# A minibinder against UPF0122 protein QP433_04025

## The starting interface

The target is UPF0122 protein QP433_04025 from Facklamia hominis, and the binder is a helical protein of 89 residues. All structures and effects on binding here come from computation, not experiment.

Target sequence: MTLEKTVYMNKLLSFYQDLLTEKQQAIMRDYYEEDYSLAEISQNQGISRQGVHDHVRRSEQALLELESVLHLAQKSDQRLANYRHLESIIDRPTEASHLLKQLIQEEMNL

Starting binder: MSRAEEQAEFARQVRTNGHESAGRTLARWAERRGIDVEGTVFELMGDYSPEAKREFERRRRRAGAKTPLEVLQVFSRFSAEYEARLRRR

This is the structural model for those sequences.
């Protein structure tokens, strides 16, 4: 599991985890947020390592399908890029620059 | 993956993902794998002026930033300010 994939999957979880079952949410938090091994999750959740692996794979597919339809993560990335671009062309502290800092912070408070 | 490869991957992700948005994920990865977070941010500041590096250290100490997450948070704000100042010159 790469760090790049871990970062992306945690982004998707921030948007969609409430649409997973509570069991799958707990497993996915252990796997992607806590970076526990399959063995550690197996012990924590009381299921086999194969069961953990199967839950992770199913949850990943569900998150990817949700994003392929709703694009919440993609749209969030676009908003953040736009806010930062606008901020970069403002050359001094203004009401607008303070609002942009707030919008950026809210967008990143996933 | 070797320690060096893990360090390099961590540095790439800090550089590319706007580490504030991924900060908790990056910090937890670093904690679980024993990544040298302070060394990594210092390396990422490699082309910063000596004065800028000293200012970063002053801010880190003033904030009491010791955990990976705290160090990354100070670095994120500092690097954004530093890069903005460079664009204004």
């Amino acid at each position: 599991m790469t760090l790049e994939k871990t970062v992306y999957m945690n982004k998707l979880l921030s948007f969609y985890q409430d649409l997973l079952t509570e069991k799958q949410q707990a497993i996915m938090r252990d796997y992607y947020e806590e970076d526990y091994s399959l063995a550690e999750i197996s012990q924590n959740q009381g299921i086999s390592r194969q069961g953990v692996h199967d839950h992770v794979r199913r949850s990943e597919q569900a998150l990817l399908e949700l994003e392929s339809v709703l694009h919440l993560a993609q749209k969030s990335d676009q908003r953040l890029a736009n806010y930062r671009h606008l901020e970069s062309i403002i050359d001094r502290p203004t009401e607008a620059s303070h609002l942009l800092k707030q919008l950026i912070q809210e967008e990143m408070n996933l | 993956m070797s320690r060096a490869e893990e360090q390099a991957e961590f540095a790439r992700q800090v550089r590319t993902n706007g580490h504030e948005s991924a900060g908790r994920t990056l910090a937890r990865w670093a904690e679980r794998r024993g990544i040298d977070v302070e060394g990594t941010v210092f390396e990422l500041m490699g082309d910063y002026s000596p004065e800028a590096k000293r200012e970063f250290e002053r801010r880190r100490r003033r904030a009491g930033a010791k955990t990976p997450l705290e160090v990354l948070q100070v670095f994120s704000r500092f690097s954004a300010e530093y890069e903005a100042r460079l664009r204004r010159r």

Binder helix 1 rests on target L3 through E9, F10 and Q13, and the loop after it touches target V7. Helix 2 runs from E20 and S21, against target M108, past T25, which hydrogen-bonds to target N10, to L26 and W29 on target L3. Its R28, R32 and R33 form salt bridges with target E34, E40 and D35, respectively.

Each mutant is built from, and compared with, the best design so far, called the parent sequence. Replacements are always in the binder.

## Helix 2 and its neighbors

Were the binder to take on T16E/E20P, the predicted result would be a loss of binding. Position 16 in helix 1 has no steady contact either way. P20 keeps the glutamate's contact with target M108 and adds N109, and binder R88 reaches target I90 and D91, but binder S21 leaves M108. That loss may matter, though the two replacements cannot be judged separately.

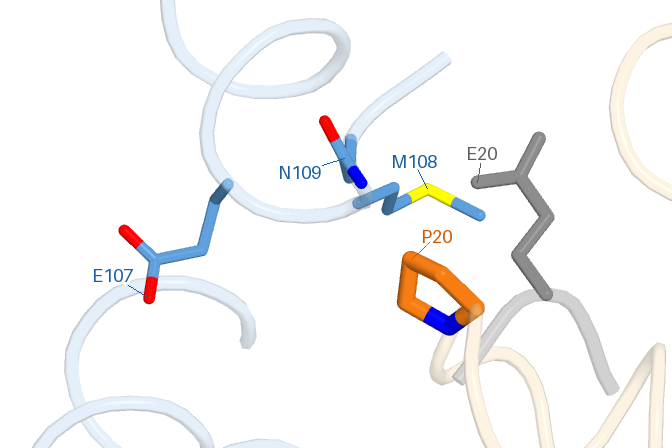
E20P near target E107, M108 and N109, with the old binder laid onto the new pose; old side chains are gray, new ones orange and target residues blue. Here and below, any dashes link polar atoms that lie close in one sampled model; a bond that most other predictions lack is treated as absent in the text.

When L26Q/A84V is introduced, the modelled complex is tighter. Q26 only grazes target L3, which the leucine packed against, and position 84 in helix 5 has no steady contact before or after. Binder E9 gains a hydrogen bond to the backbone of target L3, so a small shift in seating may be responsible. This mutant becomes the parent sequence.

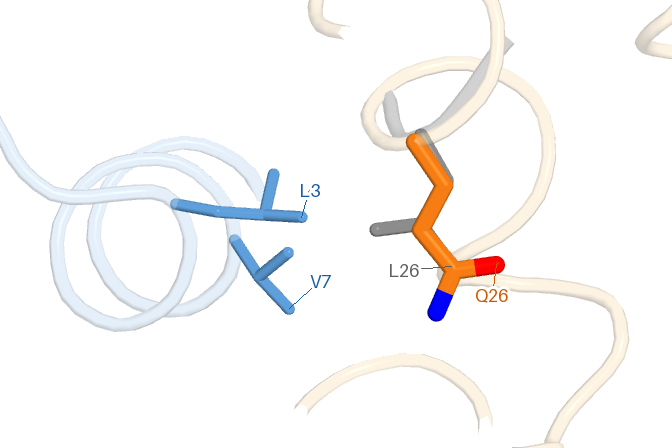
L26Q beside target L3 and V7.

The E20I/T25F/R28T mutant's predicted affinity falls sharply, and it has no reliable placement on the target. In the parent sequence, E20 touches target M108, T25 sits against target T6, V7 and N10, and R28 holds target E34 by a salt bridge and a backbone hydrogen bond. Phenylalanine may be too bulky for position 25, and threonine lacks arginine's reach and charge.

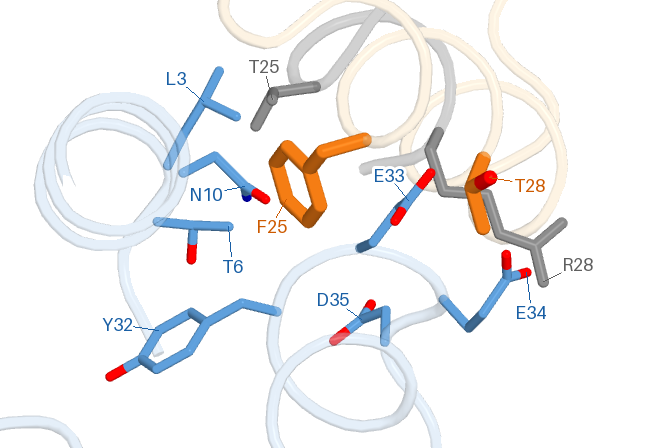
T25F and R28T with target L3, T6, N10 and Y32 through D35.

The binder with E9T/R28M/R88K should bind far less avidly than the parent sequence, and its position is uncertain. E9 loses the carboxylate that bonds to the backbone of target L3 and E4, and methionine cannot replace R28's salt bridge to target E34. Lysine keeps the charge that R88 offers target D91, making it the mildest change chemically.

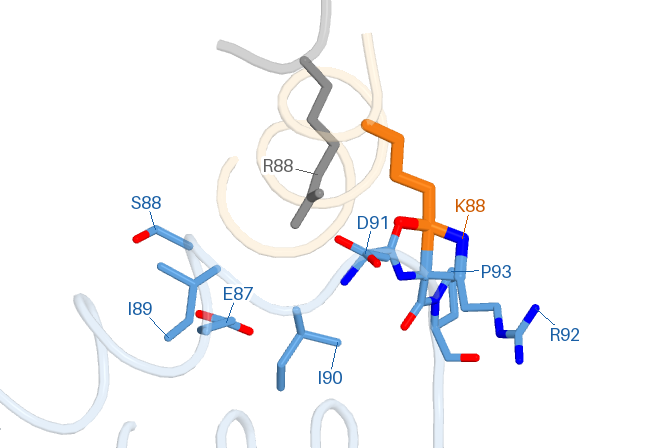
R88K near target E87 through P93.

Q13L/Q26Y/R28Y, compared with the parent sequence, is predicted to reduce affinity greatly, leaving no dependable binding arrangement. Q13 had packed against target L3 and V7, and tyrosine adds bulk where Q26 only brushed L3. R28 again loses its charge, a plausible common cause of these drops, though it never changes alone.

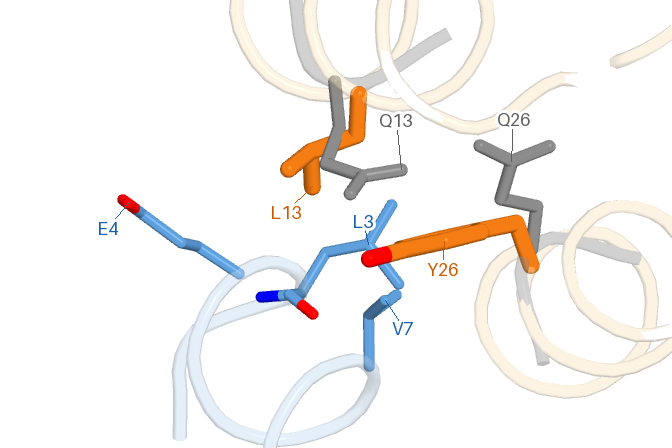
Q13L and Q26Y near target L3, E4 and V7, with the mutant laid onto the earlier design's pose.

## The loop into helix 2

Were the binder to take on F10L/E20D, binding would be expected to weaken. Both phenylalanine and leucine at position 10 only skim target L3. The shorter D20 touches target L110 instead of M108, perhaps giving up useful packing on the methionine.

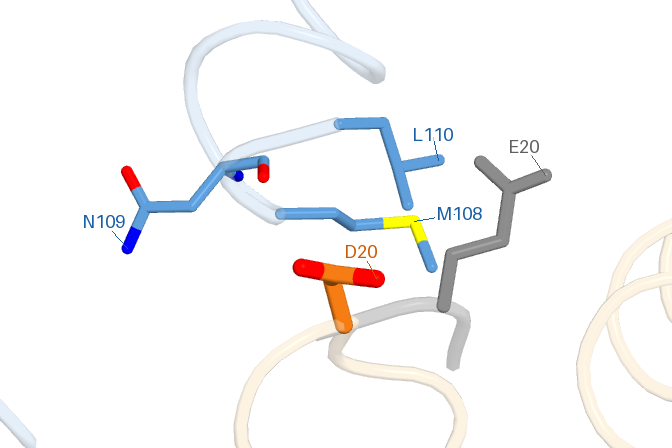
E20D beside target M108, N109 and L110.

When Q13V/H19R/T25V is introduced, the computed complex is much weaker and has no well-defined geometry. The replacements alter Q13 on target L3 and V7, loop residue H19 on target M108, and T25 at target N10. Valine is short and less comfortable in a helix than glutamine, which could matter at 13, but no contacts are available to assign the cause.

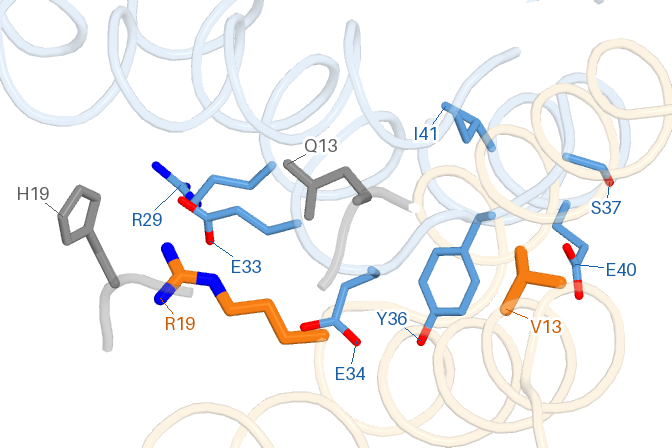
H19R and Q13V, with the mutant laid onto the earlier design's pose and target R29, E33, E34, Y36, S37, E40 and I41 drawn.

The E20P/A22Y/A80G mutant's predicted affinity increases. Where A22 touched only target V7, Y22 also packs along and hydrogen-bonds to target K11; an aromatic ring with a hydroxyl suits lysine's long stem and polar tip. P20, near the start of helix 2 where proline is usually tolerated, contacts target M108 and L110. Position 80 stays at the fringe of target R84, while binder W29 picks up target T2 and binder R88 picks up target S88. Since E20P also appeared in a weaker mutant, the tyrosine is the likelier contributor, though it is not isolated. All three are carried forward.

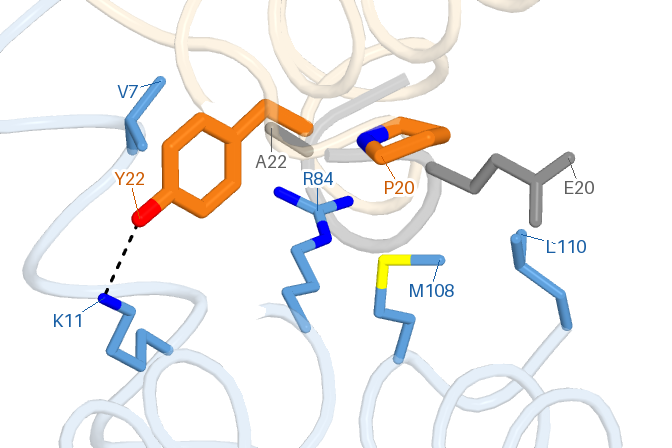
E20P and A22Y with target V7, K11, R84, M108 and L110.

## Contacts with the target's acidic residues and tail

The binder with M1A/R32K/R88A should bind less avidly than the parent sequence. K32 still touches target D35 but loses arginine's hydrogen bond to that backbone and its salt bridge to target E40, suggesting that charge alone is not enough. The alanines give up contact with target T2 at position 1 and with target S88 and D91 at position 88. Binder E9 also loses its bond to the backbone of target E4.

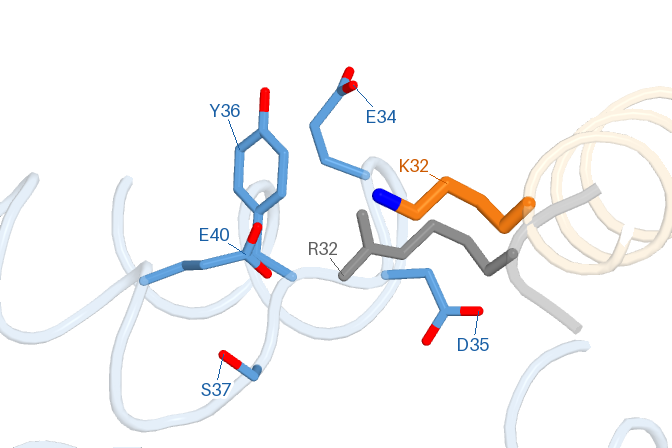
R32K near target E34, D35, Y36, S37 and E40.

H19R/S76A, compared with the parent sequence, is predicted to enhance affinity. R19 keeps histidine's packing on target L80 and M108, and adds a salt bridge to target D77 and hydrogen bonds to target S76 and the backbone of E107 and L110. Binder S21 now bonds to the backbone of target M108 and L110. These gains seem to outweigh the nearby positive charge of target K11 and a few lost contacts, including binder Q13's hydrogen bond to target E4. Binder position 76 has no steady contact, so R19 is the probable source, and its earlier poor showing may reflect its companions or background. Both replacements are kept.

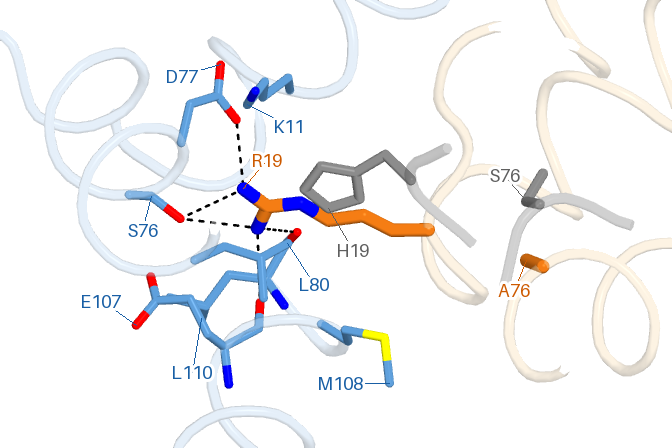
H19R and S76A with target K11, S76, D77, L80, E107, M108 and L110.

Were the binder to take on R19Q/S21V/R24E/G80R, the prediction is a large loss of binding, with no trustworthy placement. Q19 cannot form the salt bridge to target D77, and V21 has no hydroxyl to offer the target's tail. E24 puts a negative charge where arginine paired with target E33 and E34, and R80 puts a positive one near target R84. Any of these could contribute.

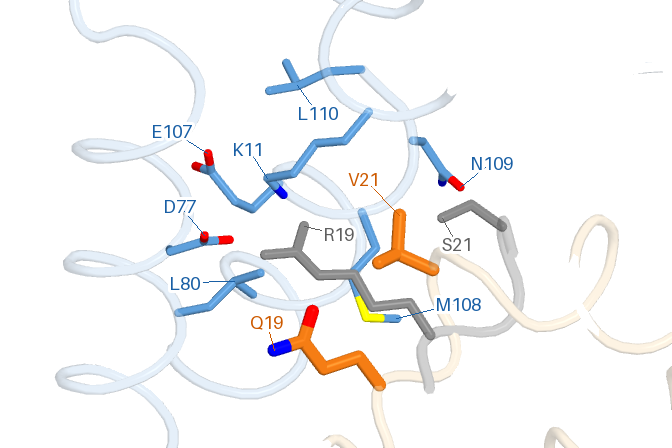
R19Q and S21V among target K11, D77, L80 and E107 through L110.

When S21L/R32H is introduced, the modelled complex is far weaker and its arrangement unresolved. Leucine puts nonpolar bulk where serine bonded to the backbone of target M108 and L110. Histidine, short and mostly neutral, is a poor substitute for an arginine spanning target D35 and E40.

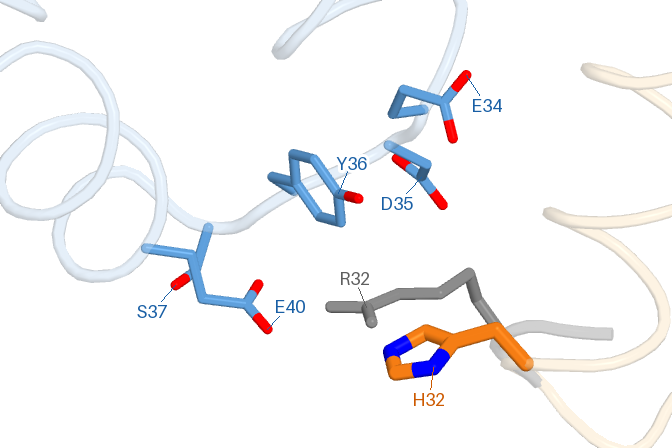
R32H near target E34 through S37 and E40, with the mutant laid onto the earlier design's pose.

## Helices 1, 2 and 5

The T25V/R54A/R77Y/R87A mutant's computed affinity rises. V25, similar in shape to threonine, packs against target T6, V7 and N10 without the hydrogen bond, so fit may matter more here than polarity. Y77 lies against target M108, where arginine had no steady contact, and aromatic rings pair well with methionine. A54 in helix 4 makes no steady contact, and A87 just brushes target S88. Binder R12 gains a salt bridge to target E4, and binder V84 meets target S88. The credit cannot be divided, and all four enter the parent sequence.

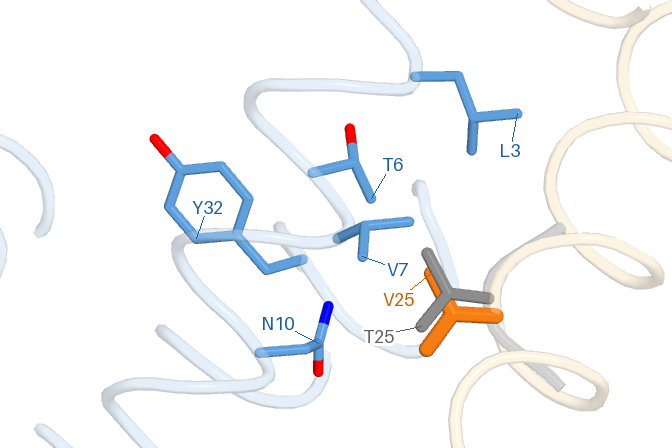
T25V with target L3, T6, V7, N10 and Y32.

The binder with E9L/A87K should bind much less avidly than the parent sequence. E9 packed on target T2 and L3 and bonded to the backbone of L3 and E4, whereas L9 merely grazes T2. The glutamate probably caps exposed amides at the start of the target's first helix, a benefit that would outweigh repulsion from target E4. Position 87 remains marginal, while binder W29 and R88 lose backbone bonds to target M1 and I90, respectively.

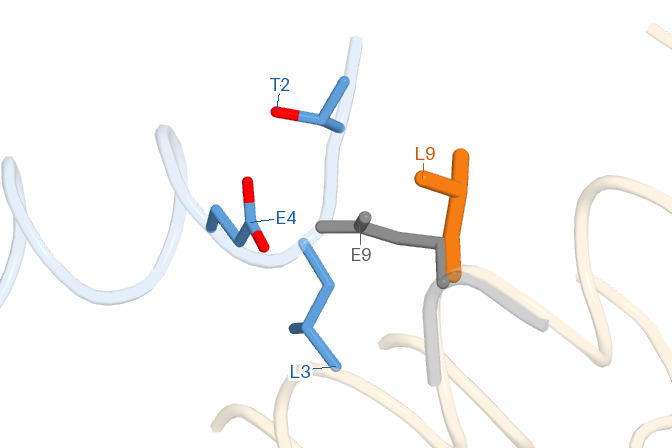
E9L beside target T2, L3 and E4.

E9V/Q13M, compared with the parent sequence, is predicted to reduce affinity steeply. M13 retains glutamine's packing on target L3, E4 and V7, but V9 loses the backbone bonds and hardly reaches L3. Binder W29 also lets go of target M1, T2 and T6, and a new hydrogen bond from binder Y77 to target N109 does not compensate. The pattern again points to position 9.

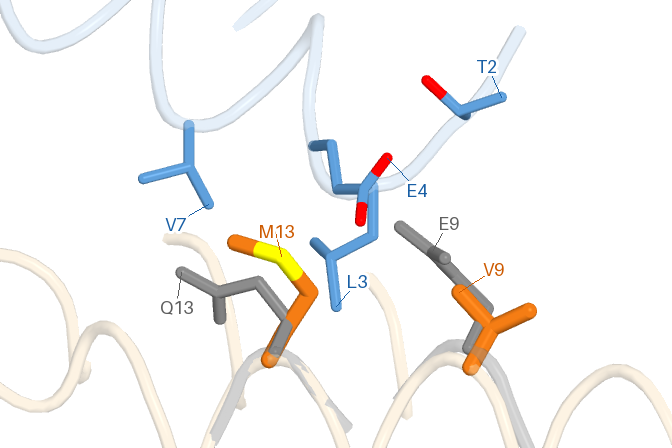
Q13M and E9V with target T2, L3, E4 and V7.

Were the binder to take on E9P/Q13N/Y22K, a severe loss of binding would be expected, with no credible docking. Proline removes the capping carboxylate and may bend helix 1, and asparagine shortens the reach to target L3, E4 and V7. K22 sets a like charge where tyrosine held target K11.

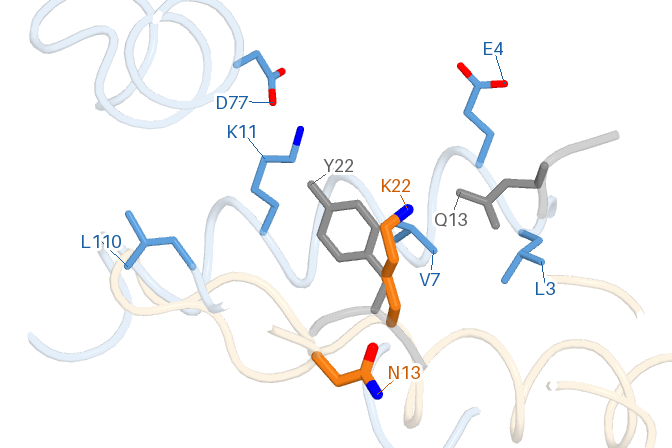
Y22K and Q13N near target L3, E4, V7, K11, D77 and L110, with the mutant laid onto the earlier design's pose.

When Q13V/T16E/S21D/S49P is introduced, the predicted complex is much weaker, and where the binder sits is unclear. V13 shortens a packing side chain, and D21 brings negative charge to the target's C-terminus in place of serine's hydrogen bonds. Positions 16 and 49 had no steady contacts, though E16 or the loop proline could act indirectly.

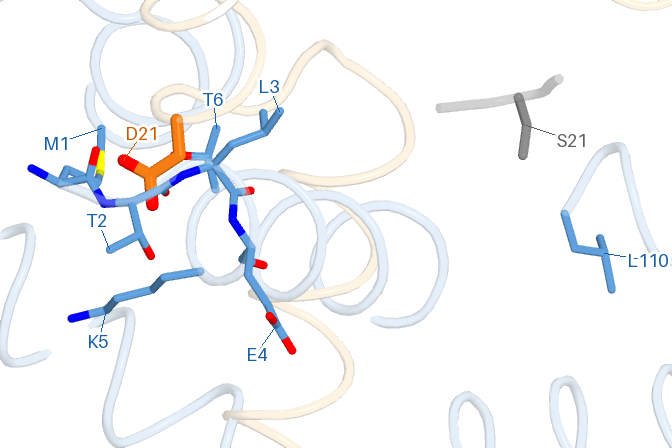
S21D, with the mutant laid onto the earlier design's pose and target M1 through T6 and L110 drawn.

## What the target asks of a binder

The best design carries H19R/E20P/A22Y/T25V/L26Q/R54A/S76A/R77Y/A80G/A84V/R87A. It is predicted to bind far better than the starting design, through a confidently modelled interface.

Final binder: MSRAEEQAEFARQVRTNGRPSYGRVQARWAERRGIDVEGTVFELMGDYSPEAKAEFERRRRRAGAKTPLEVLQVFAYFSGEYEVRLARR

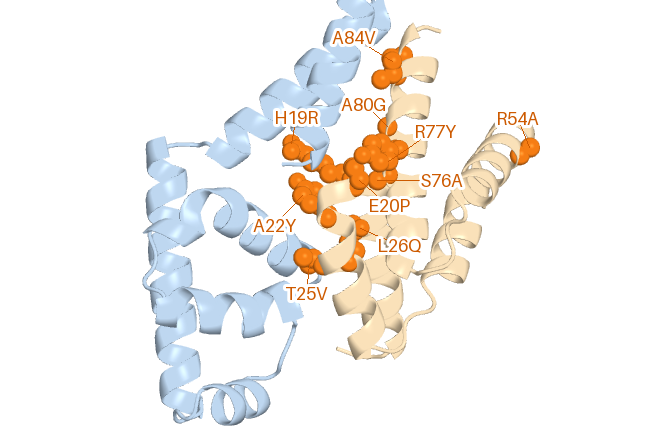
The final complex, with the target pale blue, the binder pale orange and side chains that differ from the start shown as orange spheres.

Along the target's first helix, the predictions favor binder glutamate at 9 for the exposed backbone, glutamine at 13 and tryptophan at 29 around target L3, a compact valine at 25, and tyrosine at 22 against target V7 and K11. At the target's C-terminal end, they favor binder arginine at 19 reaching target D77, serine at 21 bonding to the backbone, and proline at 20 and tyrosine at 77 on target M108. Binder arginines at 24, 28, 32 and 33 match the acidic patch of target E33, E34, D35 and E40, and binder R88 holds the backbone near target I90.

The predictions disfavor removing the carboxylate at 9, replacing the serine at 21, and shortening, neutralizing or reversing the arginines at the acidic patch. Every mutant altering Q13 also fares poorly. Because replacements always come in groups, these preferences are inferences, best supported where the same position changes in several mutants with the same result.